# Lab notes on a minibinder for a WapI family immunity protein

Target, a WapI family immunity protein from Hymenobacter: MHSFTLAGSTGSLTVETVEVYGFPHQTSPFGGYDTRSRLRLRSHGFAVDAVVWLSTGEVHAFYQQLRTAHAQLSGLARFASSEENLCFTLAYEANGHVRLTGEYWEFKEESNRLQFEIASDQSYLHRTLAELAQWVEHYGDDAGQRNRA

Starting binder: MSEAEEFEREVKKIYRRFRRALEKSLDEALEVKEELLELMARAKSEEMFEIALAFYKSILIIYEYYKEKRR

The predicted pose of the binder on its target:
Amino acid sequence: MHSFTLAGSTGSLTVETVEVYGFPHQTSPFGGYDTRSRLRLRSHGFAVDAVVWLSTGEVHAFYQQLRTAHAQLSGLARFASSEENLCFTLAYEANGHVRLTGEYWEFKEESNRLQFEIASDQSYLHRTLAELAQWVEHYGDDAGQRNRA
Amino acid sequence: MSEAEEFEREVKKIYRRFRRALEKSLDEALEVKEELLELMARAKSEEMFEIALAFYKSILIIYEYYKEKRR
Repeated sequence: MHSFTLAGSTGSLTVETVEVYGFPHQTSPFGGYDTRSRLRLRSHGFAVDAVVWLSTGEVHAFYQQLRTAHAQLSGLARFASSEENLCFTLAYEANGHVRLTGEYWEFKEESNRLQFEIASDQSYLHRTLAELAQWVEHYGDDAGQRNRA
Repeated sequence: MSEAEEFEREVKKIYRRFRRALEKSLDEALEVKEELLELMARAKSEEMFEIALAFYKSILIIYEYYKEKRR
């Protein structure tokens, strides 16, 4: 079981693996391995607790972006799920402030949609990077390769 | 949109339906899995066939996992 949390002062977003398929022998066309995961999201008075399908390759891509943005304290890190029903961006702003924005649909064909914004900063993201590093060390990149360089 | 791009969109639609069907029942998931197999058989080019095959392999792994776990 692997998870990561994007925490902030006004909420949090957690993704946690429930089931991972094909590991370690068969990769997904979406990169890495397909997962059935749990999304827990809270932004002020709004909350989501739902199953989301995503790949470990998508998490790896997000981690690489966040690692770069965090080292620079600038730029963006973007996640988008293979079902196109969860997407979010961490934007690094002045003085170490970070803004998490995104959208979630449980079912894309329905009109129910959450747009969310969570205020955060670089100090919250140190733990996130450690969690993502453990995730990526275990599942590897979009080809399923574990790469320390 | 090219013919291969339209085909890939159709394949991805079926794949997403498969995941939703799994949340409901193995019987519904099986029906969607067979639909993808039928779409793959209608592929007009090697490119289309390989797209469908990649998604079908993923579906098969997930389906067999659920079938084994639920017995």

Every structure here, and every effect on binding, was computed from models; none has been tested at the bench.

## The end of helix 3 and the middle of helix 1

**Trial 1.** The first swap was tyrosine 66 to phenylalanine, on the binder's helix 3. Tyr66 lay against the target's Tyr21 and hydrogen-bonded with Glu19, Tyr21 and Arg36. Phenylalanine 66 vs. the starting tyrosine: predicted stronger, so it became the baseline. Phe66 gave up those hydrogen bonds but touched Tyr21, Arg36 and Trp53 of the target. The likely reason is that a ring without a hydroxyl suits this largely aromatic surface better.

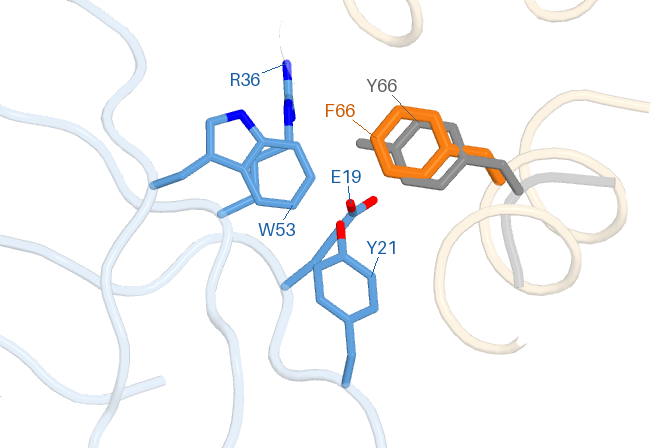
Tyrosine 66 to phenylalanine on the binder, with the old side chain in gray, the new one in orange and the target's Glu19, Tyr21, Arg36 and Trp53 in blue. Only one of the repeated predictions is pictured each time, with dashes for its possible hydrogen bonds; the text goes by what most predictions agree on, which may be fewer bonds.

**Trial 2.** The next swap was tyrosine 15 to lysine, on helix 1. Tyr15 rested against the target's Phe30 and hydrogen-bonded with Asp34. The likely effect of the lysine was that binding got weaker, by the model's estimate, and the baseline stayed as it was. Lys15 turned to a salt bridge with the target's Glu83, and the binder shifted its pose. Binder Lys12 gained a salt bridge with Glu84 but left Phe30. The new charge pairing probably did not repay the lost contact with Phe30's ring.

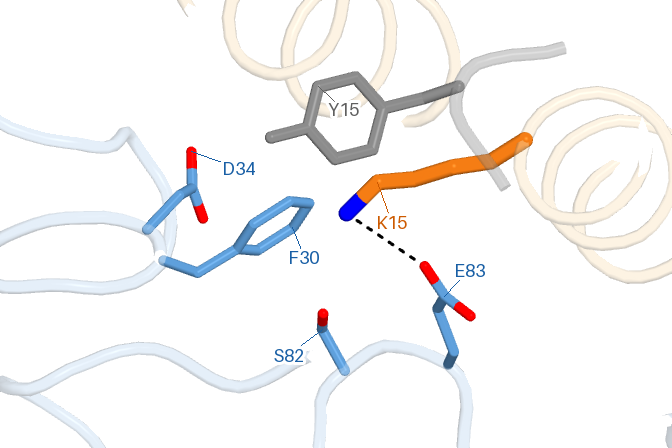
Tyrosine 15 to lysine on the binder, shown with the target's Phe30, Asp34, Ser82 and Glu83.

**Trial 3.** Two swaps came together: arginine 20 to leucine on helix 1 and isoleucine 61 to tyrosine on helix 3. Arg20 lay along the target's Phe107 and made a salt bridge with Glu109; Ile61 sat against Gln26. As a result of the pair, predicted affinity decreased by a large margin, and the baseline was kept. Leu20 still touched Phe107 but had no charge to offer Glu109, while Tyr61 reached Tyr21, Gly22 and Gln26. Losing the salt bridge may have contributed, but this trial could not separate the two swaps.

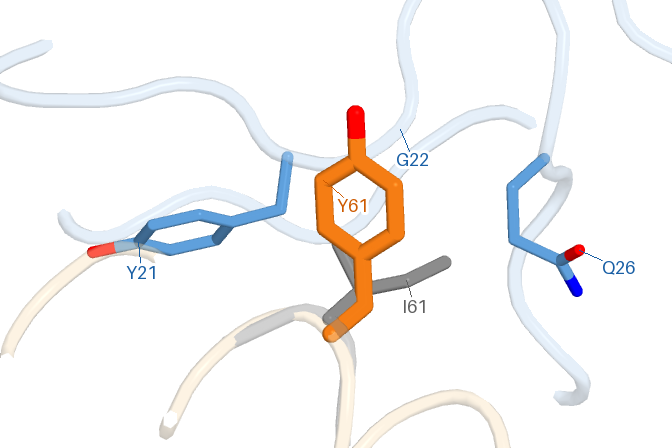
Isoleucine 61 to tyrosine on the binder, shown with the target's Tyr21, Gly22 and Gln26.

## Arg36, Phe30 and the Asp34 neighborhood

**Trial 4.** Glutamate 23 to valine changed a helix 1 residue that made a salt bridge with the target's Arg36 and a hydrogen bond with Trp53. Summed up in a word, the swap was predicted to be worse, and the baseline did not move. Val23 kept only a faint contact with Trp53. The simplest inference is that Arg36 lost its oppositely charged partner, which a small nonpolar side chain cannot replace.

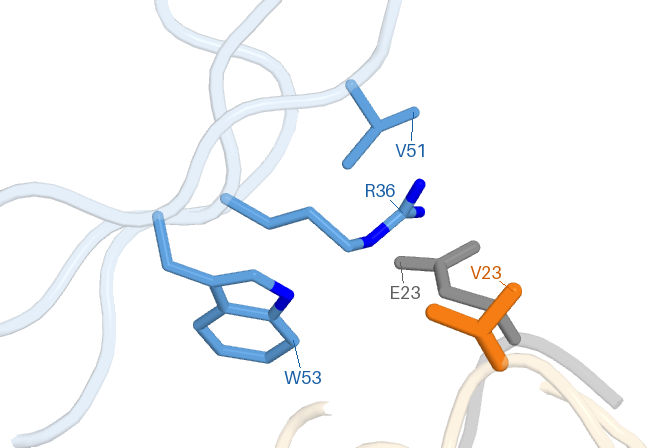
Glutamate 23 to valine on the binder, shown with the target's Arg36, Val51 and Trp53.

**Trial 5.** Position 15 was changed again, this time from tyrosine to arginine. The baseline Tyr15 still had its contact with Phe30 and its hydrogen bond with Asp34. Arginine 15 vs. tyrosine: predicted weaker, so tyrosine stayed. As with lysine, the pose shifted, the new side chain formed a salt bridge with the target's Glu83, and Lys12 moved from Phe30 to Glu84. Two positively charged residues had now given the same result, which suggests that position 15 is better used against Phe30 than in reaching for an acid.

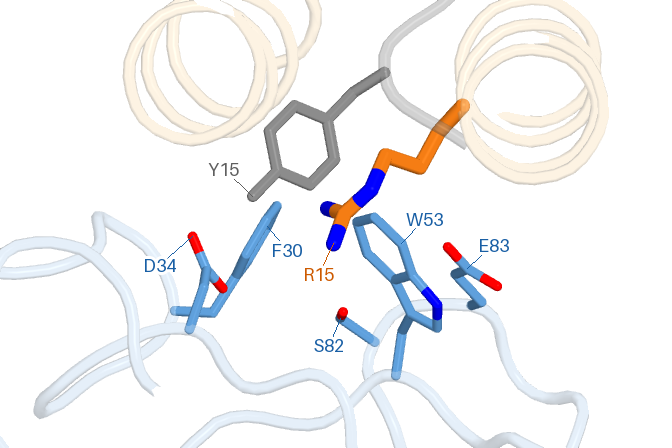
Tyrosine 15 to arginine on the binder, shown with the target's Phe30, Asp34, Trp53, Ser82 and Glu83.

**Trial 6.** Two helix 3 swaps were made at once: serine 58 to arginine and isoleucine 62 to glutamate. Ser58 made only light contact with the target's Thr27, Ser28, Pro29 and Asp34, while Ile62 lay against Tyr21 and Trp53. The likely effect of the pair was much weaker binding, according to the model, and neither was carried forward. The model could not place either new side chain reliably, so no new contacts can be described. A charged glutamate in place of isoleucine beside two aromatic residues is a plausible problem, though the share due to each swap is unknown.

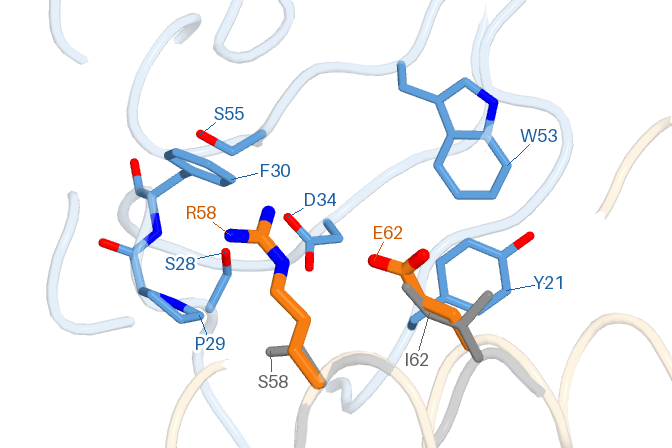
Serine 58 to arginine and isoleucine 62 to glutamate, laid onto the earlier design's pose beside the target's Tyr21, Ser28, Pro29, Phe30, Asp34 and Trp53.

## The Ser82 to Glu84 loop and the Tyr21 face

**Trial 7.** Arginine 16 to phenylalanine was a swap on helix 1. Arg16 hydrogen-bonded to the backbone of the target's Ser82, lay against Glu83 and made a salt bridge with Glu84. As a result of the swap, predicted affinity increased, and Phe16 joined the baseline. The new ring touched Phe30, Ser82 and Glu83, and binder Arg20 picked up a salt bridge with Glu83. Contact between the two aromatic rings, Phe16 and Phe30, probably outweighed the lost polar bonds.

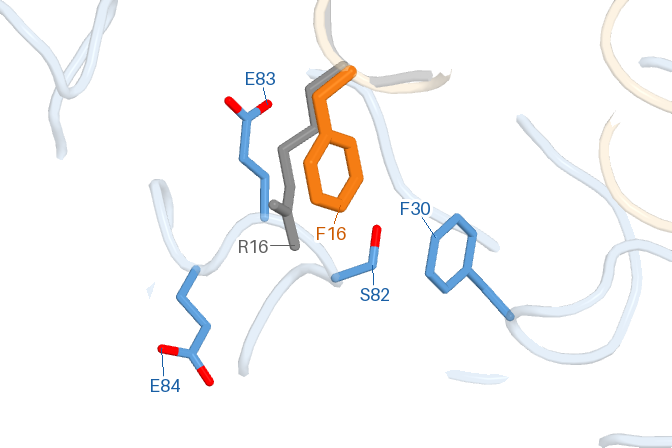
Arginine 16 to phenylalanine on the binder, shown with the target's Phe30, Ser82, Glu83 and Glu84.

**Trial 8.** Isoleucine 61 to tyrosine was now tried by itself. Ile61 touched the target's Tyr21, Gly22 and Gln26. In a word, the prediction was worse, and isoleucine stayed. Tyr61 kept Gly22 and Gln26 but lost Tyr21. The bulkier, more polar side chain seems to suit this spot less well. The swap may therefore have added to the poor result of trial 3, although the baseline had changed since then.

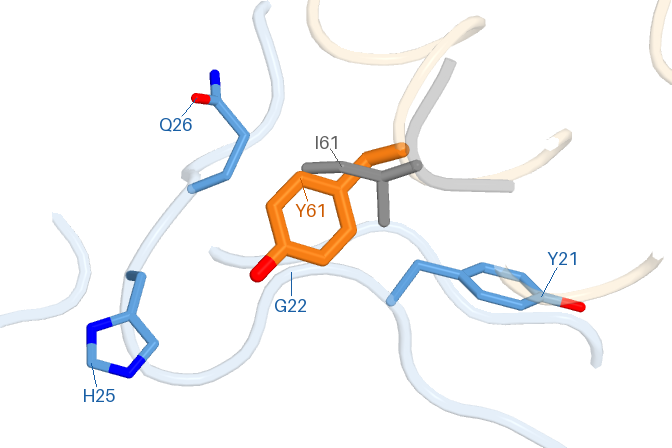
Isoleucine 61 to tyrosine on the binder, shown with the target's Tyr21, Gly22, His25 and Gln26.

**Trial 9.** Phenylalanine 66 to leucine returned to the end of helix 3, where Phe66 lay against the target's Tyr21 and Arg36. Leucine 66 vs. phenylalanine: predicted about equivalent, so the baseline kept phenylalanine. Leu66 made only slight contact with Glu19 and Tyr21, and Lys57 of the binder drew away from Gln26. The thinner contacts do not explain why the prediction held level.

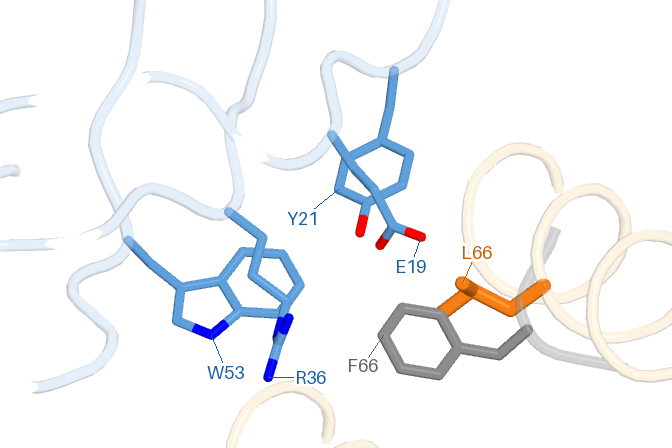
Phenylalanine 66 to leucine on the binder, shown with the target's Glu19, Tyr21, Arg36 and Trp53.

**Trial 10.** Two helix 1 swaps were paired: phenylalanine 16 to alanine and arginine 19 to glutamine. Phe16 covered the target's Phe30, Ser82 and Glu83, while Arg19 rested on Trp53. The likely effect of the pair was weaker binding in the model, and the baseline stood. Ala16 reached only Glu83, whereas Gln19 stayed on Trp53. The lost contact with Phe30 is the likelier cause, but the glutamine cannot be cleared.

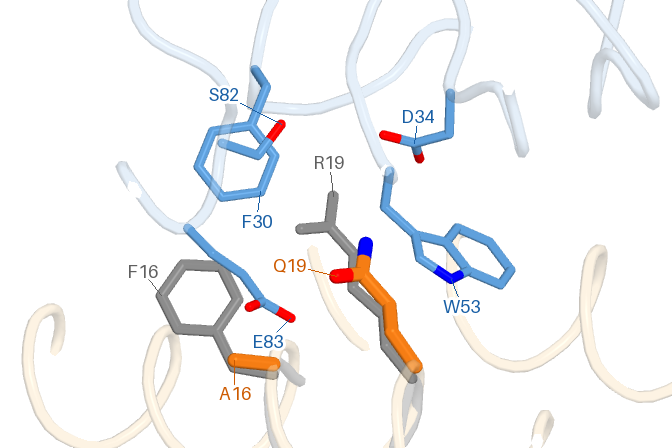
Phenylalanine 16 to alanine and arginine 19 to glutamine on the binder, shown with the target's Phe30, Asp34, Trp53, Ser82 and Glu83.

## Glu19, Trp53 and Phe30

**Trial 11.** Leucine 22 to isoleucine on helix 1 was combined with tyrosine 65 to arginine on helix 3. Leu22 touched the target's Trp53; Tyr65 touched Glu19 and Tyr21. As a result of the pair, predicted affinity increased, and both swaps were carried forward. Ile22 kept its contact with Trp53. Arg65 kept both of its neighbors and added a salt bridge with Glu19, an opposite-charge pairing that may account for the gain, though the swaps were not tested apart.

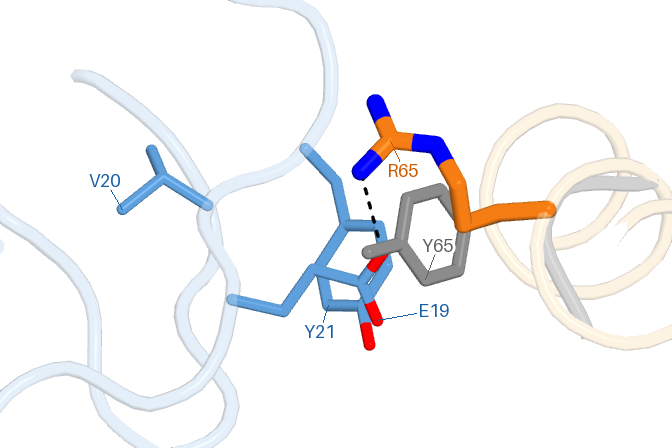
Tyrosine 65 to arginine on the binder, shown with the target's Glu19, Val20 and Tyr21.

**Trial 12.** Tyrosine 15 to methionine and arginine 19 to leucine were made together on helix 1. Tyr15 had its contact with the target's Phe30 and its hydrogen bond with Asp34. Arg19 made salt bridges with Asp34 and Glu83, hydrogen-bonded with Ser82 and lay on Trp53. In a word, the pair was predicted to be better, and both swaps entered the baseline. Met15 stayed on Phe30 and Leu19 on Trp53, while binder Ser58 gained a hydrogen bond with Asp34. Nonpolar side chains probably suit these two aromatic residues, even at the cost of several polar bonds. Which swap mattered more is unresolved.

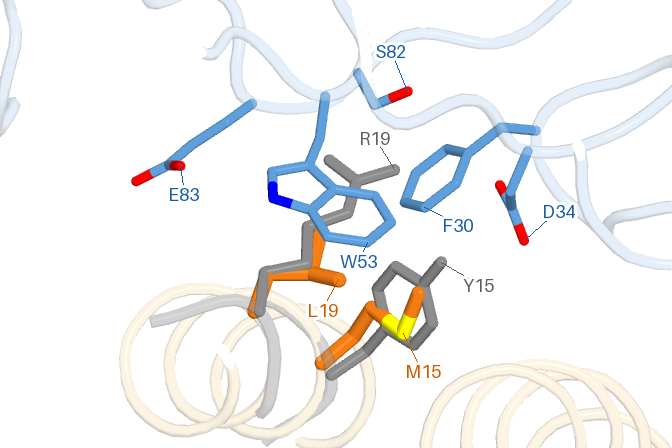
Tyrosine 15 to methionine and arginine 19 to leucine on the binder, shown with the target's Phe30, Asp34, Trp53, Ser82 and Glu83.

**Trial 13.** On helix 3, isoleucine 62 to tyrosine was paired with arginine 65 to valine. Ile62 lay against the target's Tyr21 and Trp53; Arg65 touched Glu19 and Tyr21 and held its salt bridge with Glu19. The pair vs. the baseline: predicted far weaker, so neither was kept. Tyr62 gained a hydrogen bond with Asp34 but lost Trp53, and Val65 touched only Tyr21. Leaving Glu19 without Arg65's charge may have hurt, but the blame cannot be divided.

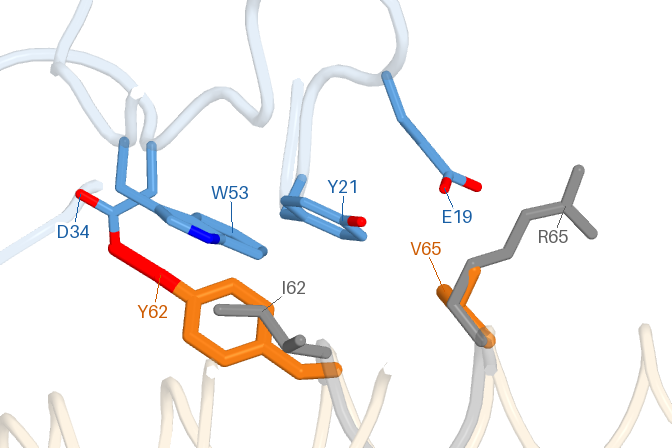
Isoleucine 62 to tyrosine and arginine 65 to valine on the binder, shown with the target's Glu19, Tyr21, Asp34 and Trp53.

## The edges of helix 1

**Trial 14.** Lysine 12 to arginine changed a residue that only grazed the target's Phe30. The likely effect was binding neither stronger nor weaker, as modeled, and lysine stayed. Arg12 made similarly slight contact with Phe30 and Ser82. Both residues are positively charged and both sit at the margin, which fits the flat result.

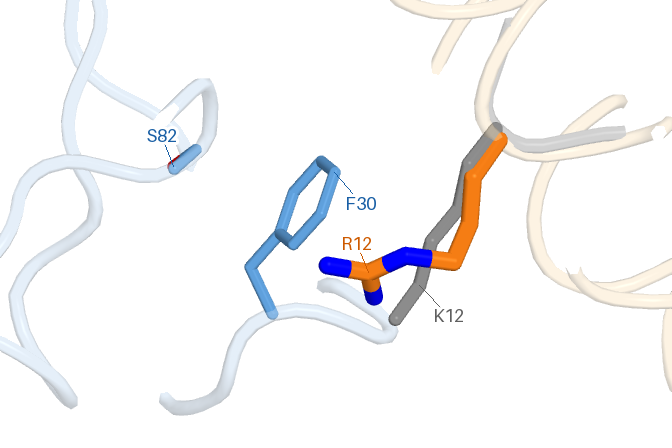
Lysine 12 to arginine on the binder, shown with the target's Phe30 and Ser82.

**Trial 15.** Arginine 20 to histidine replaced a side chain that made salt bridges with the target's Glu83 and Glu109 and lay along Phe107. As a result, predicted affinity held, and the baseline kept arginine. His20 stayed against Phe107 and hydrogen-bonded with Glu83. That remaining polar link may have offset the lost salt bridges.

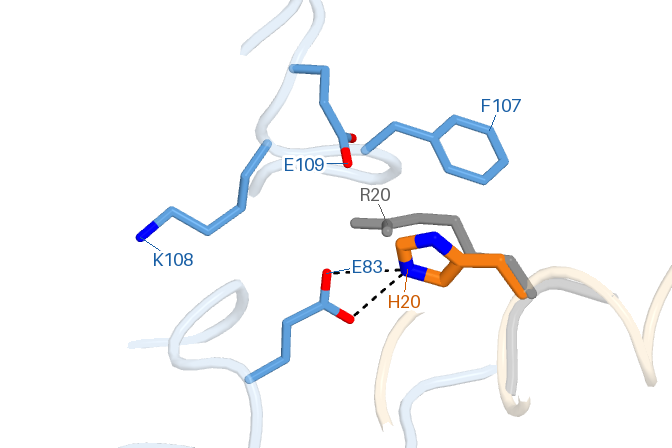
Arginine 20 to histidine on the binder, shown with the target's Glu83, Phe107, Lys108 and Glu109.

**Trial 16.** Arginine 20 to asparagine was joined by arginine 65 to alanine. Arg20 had the contacts just described, and Arg65 had its salt bridge with Glu19 and its contact with Tyr21. In a word, the pair was predicted to be worse, and the baseline stood. Asn20 held no steady contact with the target, and Ala65 touched only Tyr21. Salt bridges were lost at both sites, a reasonable explanation that still leaves each swap's share unknown.

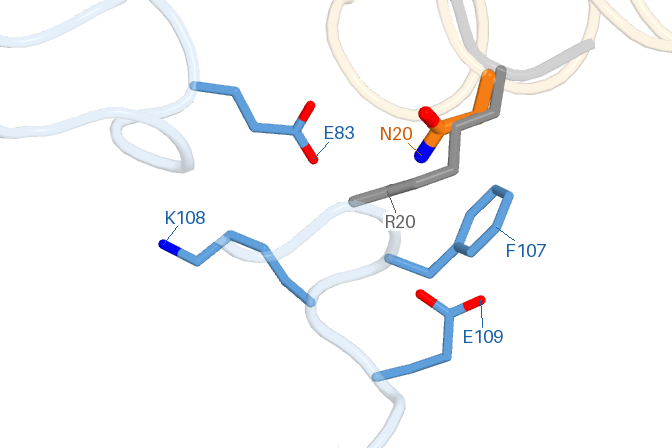
Arginine 20 to asparagine on the binder, shown with the target's Glu83, Phe107, Lys108 and Glu109.

## What this target wants from a binder

The best design overall was the baseline set in trial 12, predicted to bind far more strongly than the start. It carries Met15, Phe16, Leu19, Ile22, Arg65 and Phe66.

Final binder: MSEAEEFEREVKKIMFRFLRAIEKSLDEALEVKEELLELMARAKSEEMFEIALAFYKSILIIYERFKEKRR

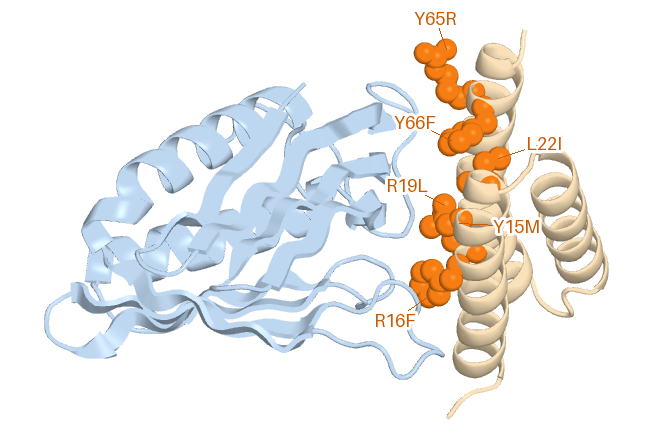
The whole final complex, with the target in pale blue, the binder in pale orange and the side chains that differ from the start as orange spheres.

The predictions favor a nonpolar center with charges placed around it. Against the target's Phe30, they favor phenylalanine at 16 and an uncharged side chain that keeps contact at 15; lysine and arginine at 15 both fared worse. Leucine at 19 looks suitable against Trp53, though it was tested only alongside Met15. Isoleucine is the safer choice at 61, and probably at 62, where both replacements came with a second swap. At 66, phenylalanine was favored over tyrosine, with leucine about equal.

Around that center, charge should match its partner. Glu23 suits Arg36, and Arg65 probably suits Glu19. Position 20 seems to want a side chain that keeps both Phe107 and a polar link to the nearby acids: arginine and histidine were level, while leucine and asparagine appeared only in pairs that fared worse. Lys12 matters little, at least when exchanged for arginine.

The predictions advise against trading contact with Phe30 for a new salt bridge, removing the charge that faces Arg36, or putting a charged residue at 62 beside Tyr21 and Trp53, with the caution that this last swap was never tried alone.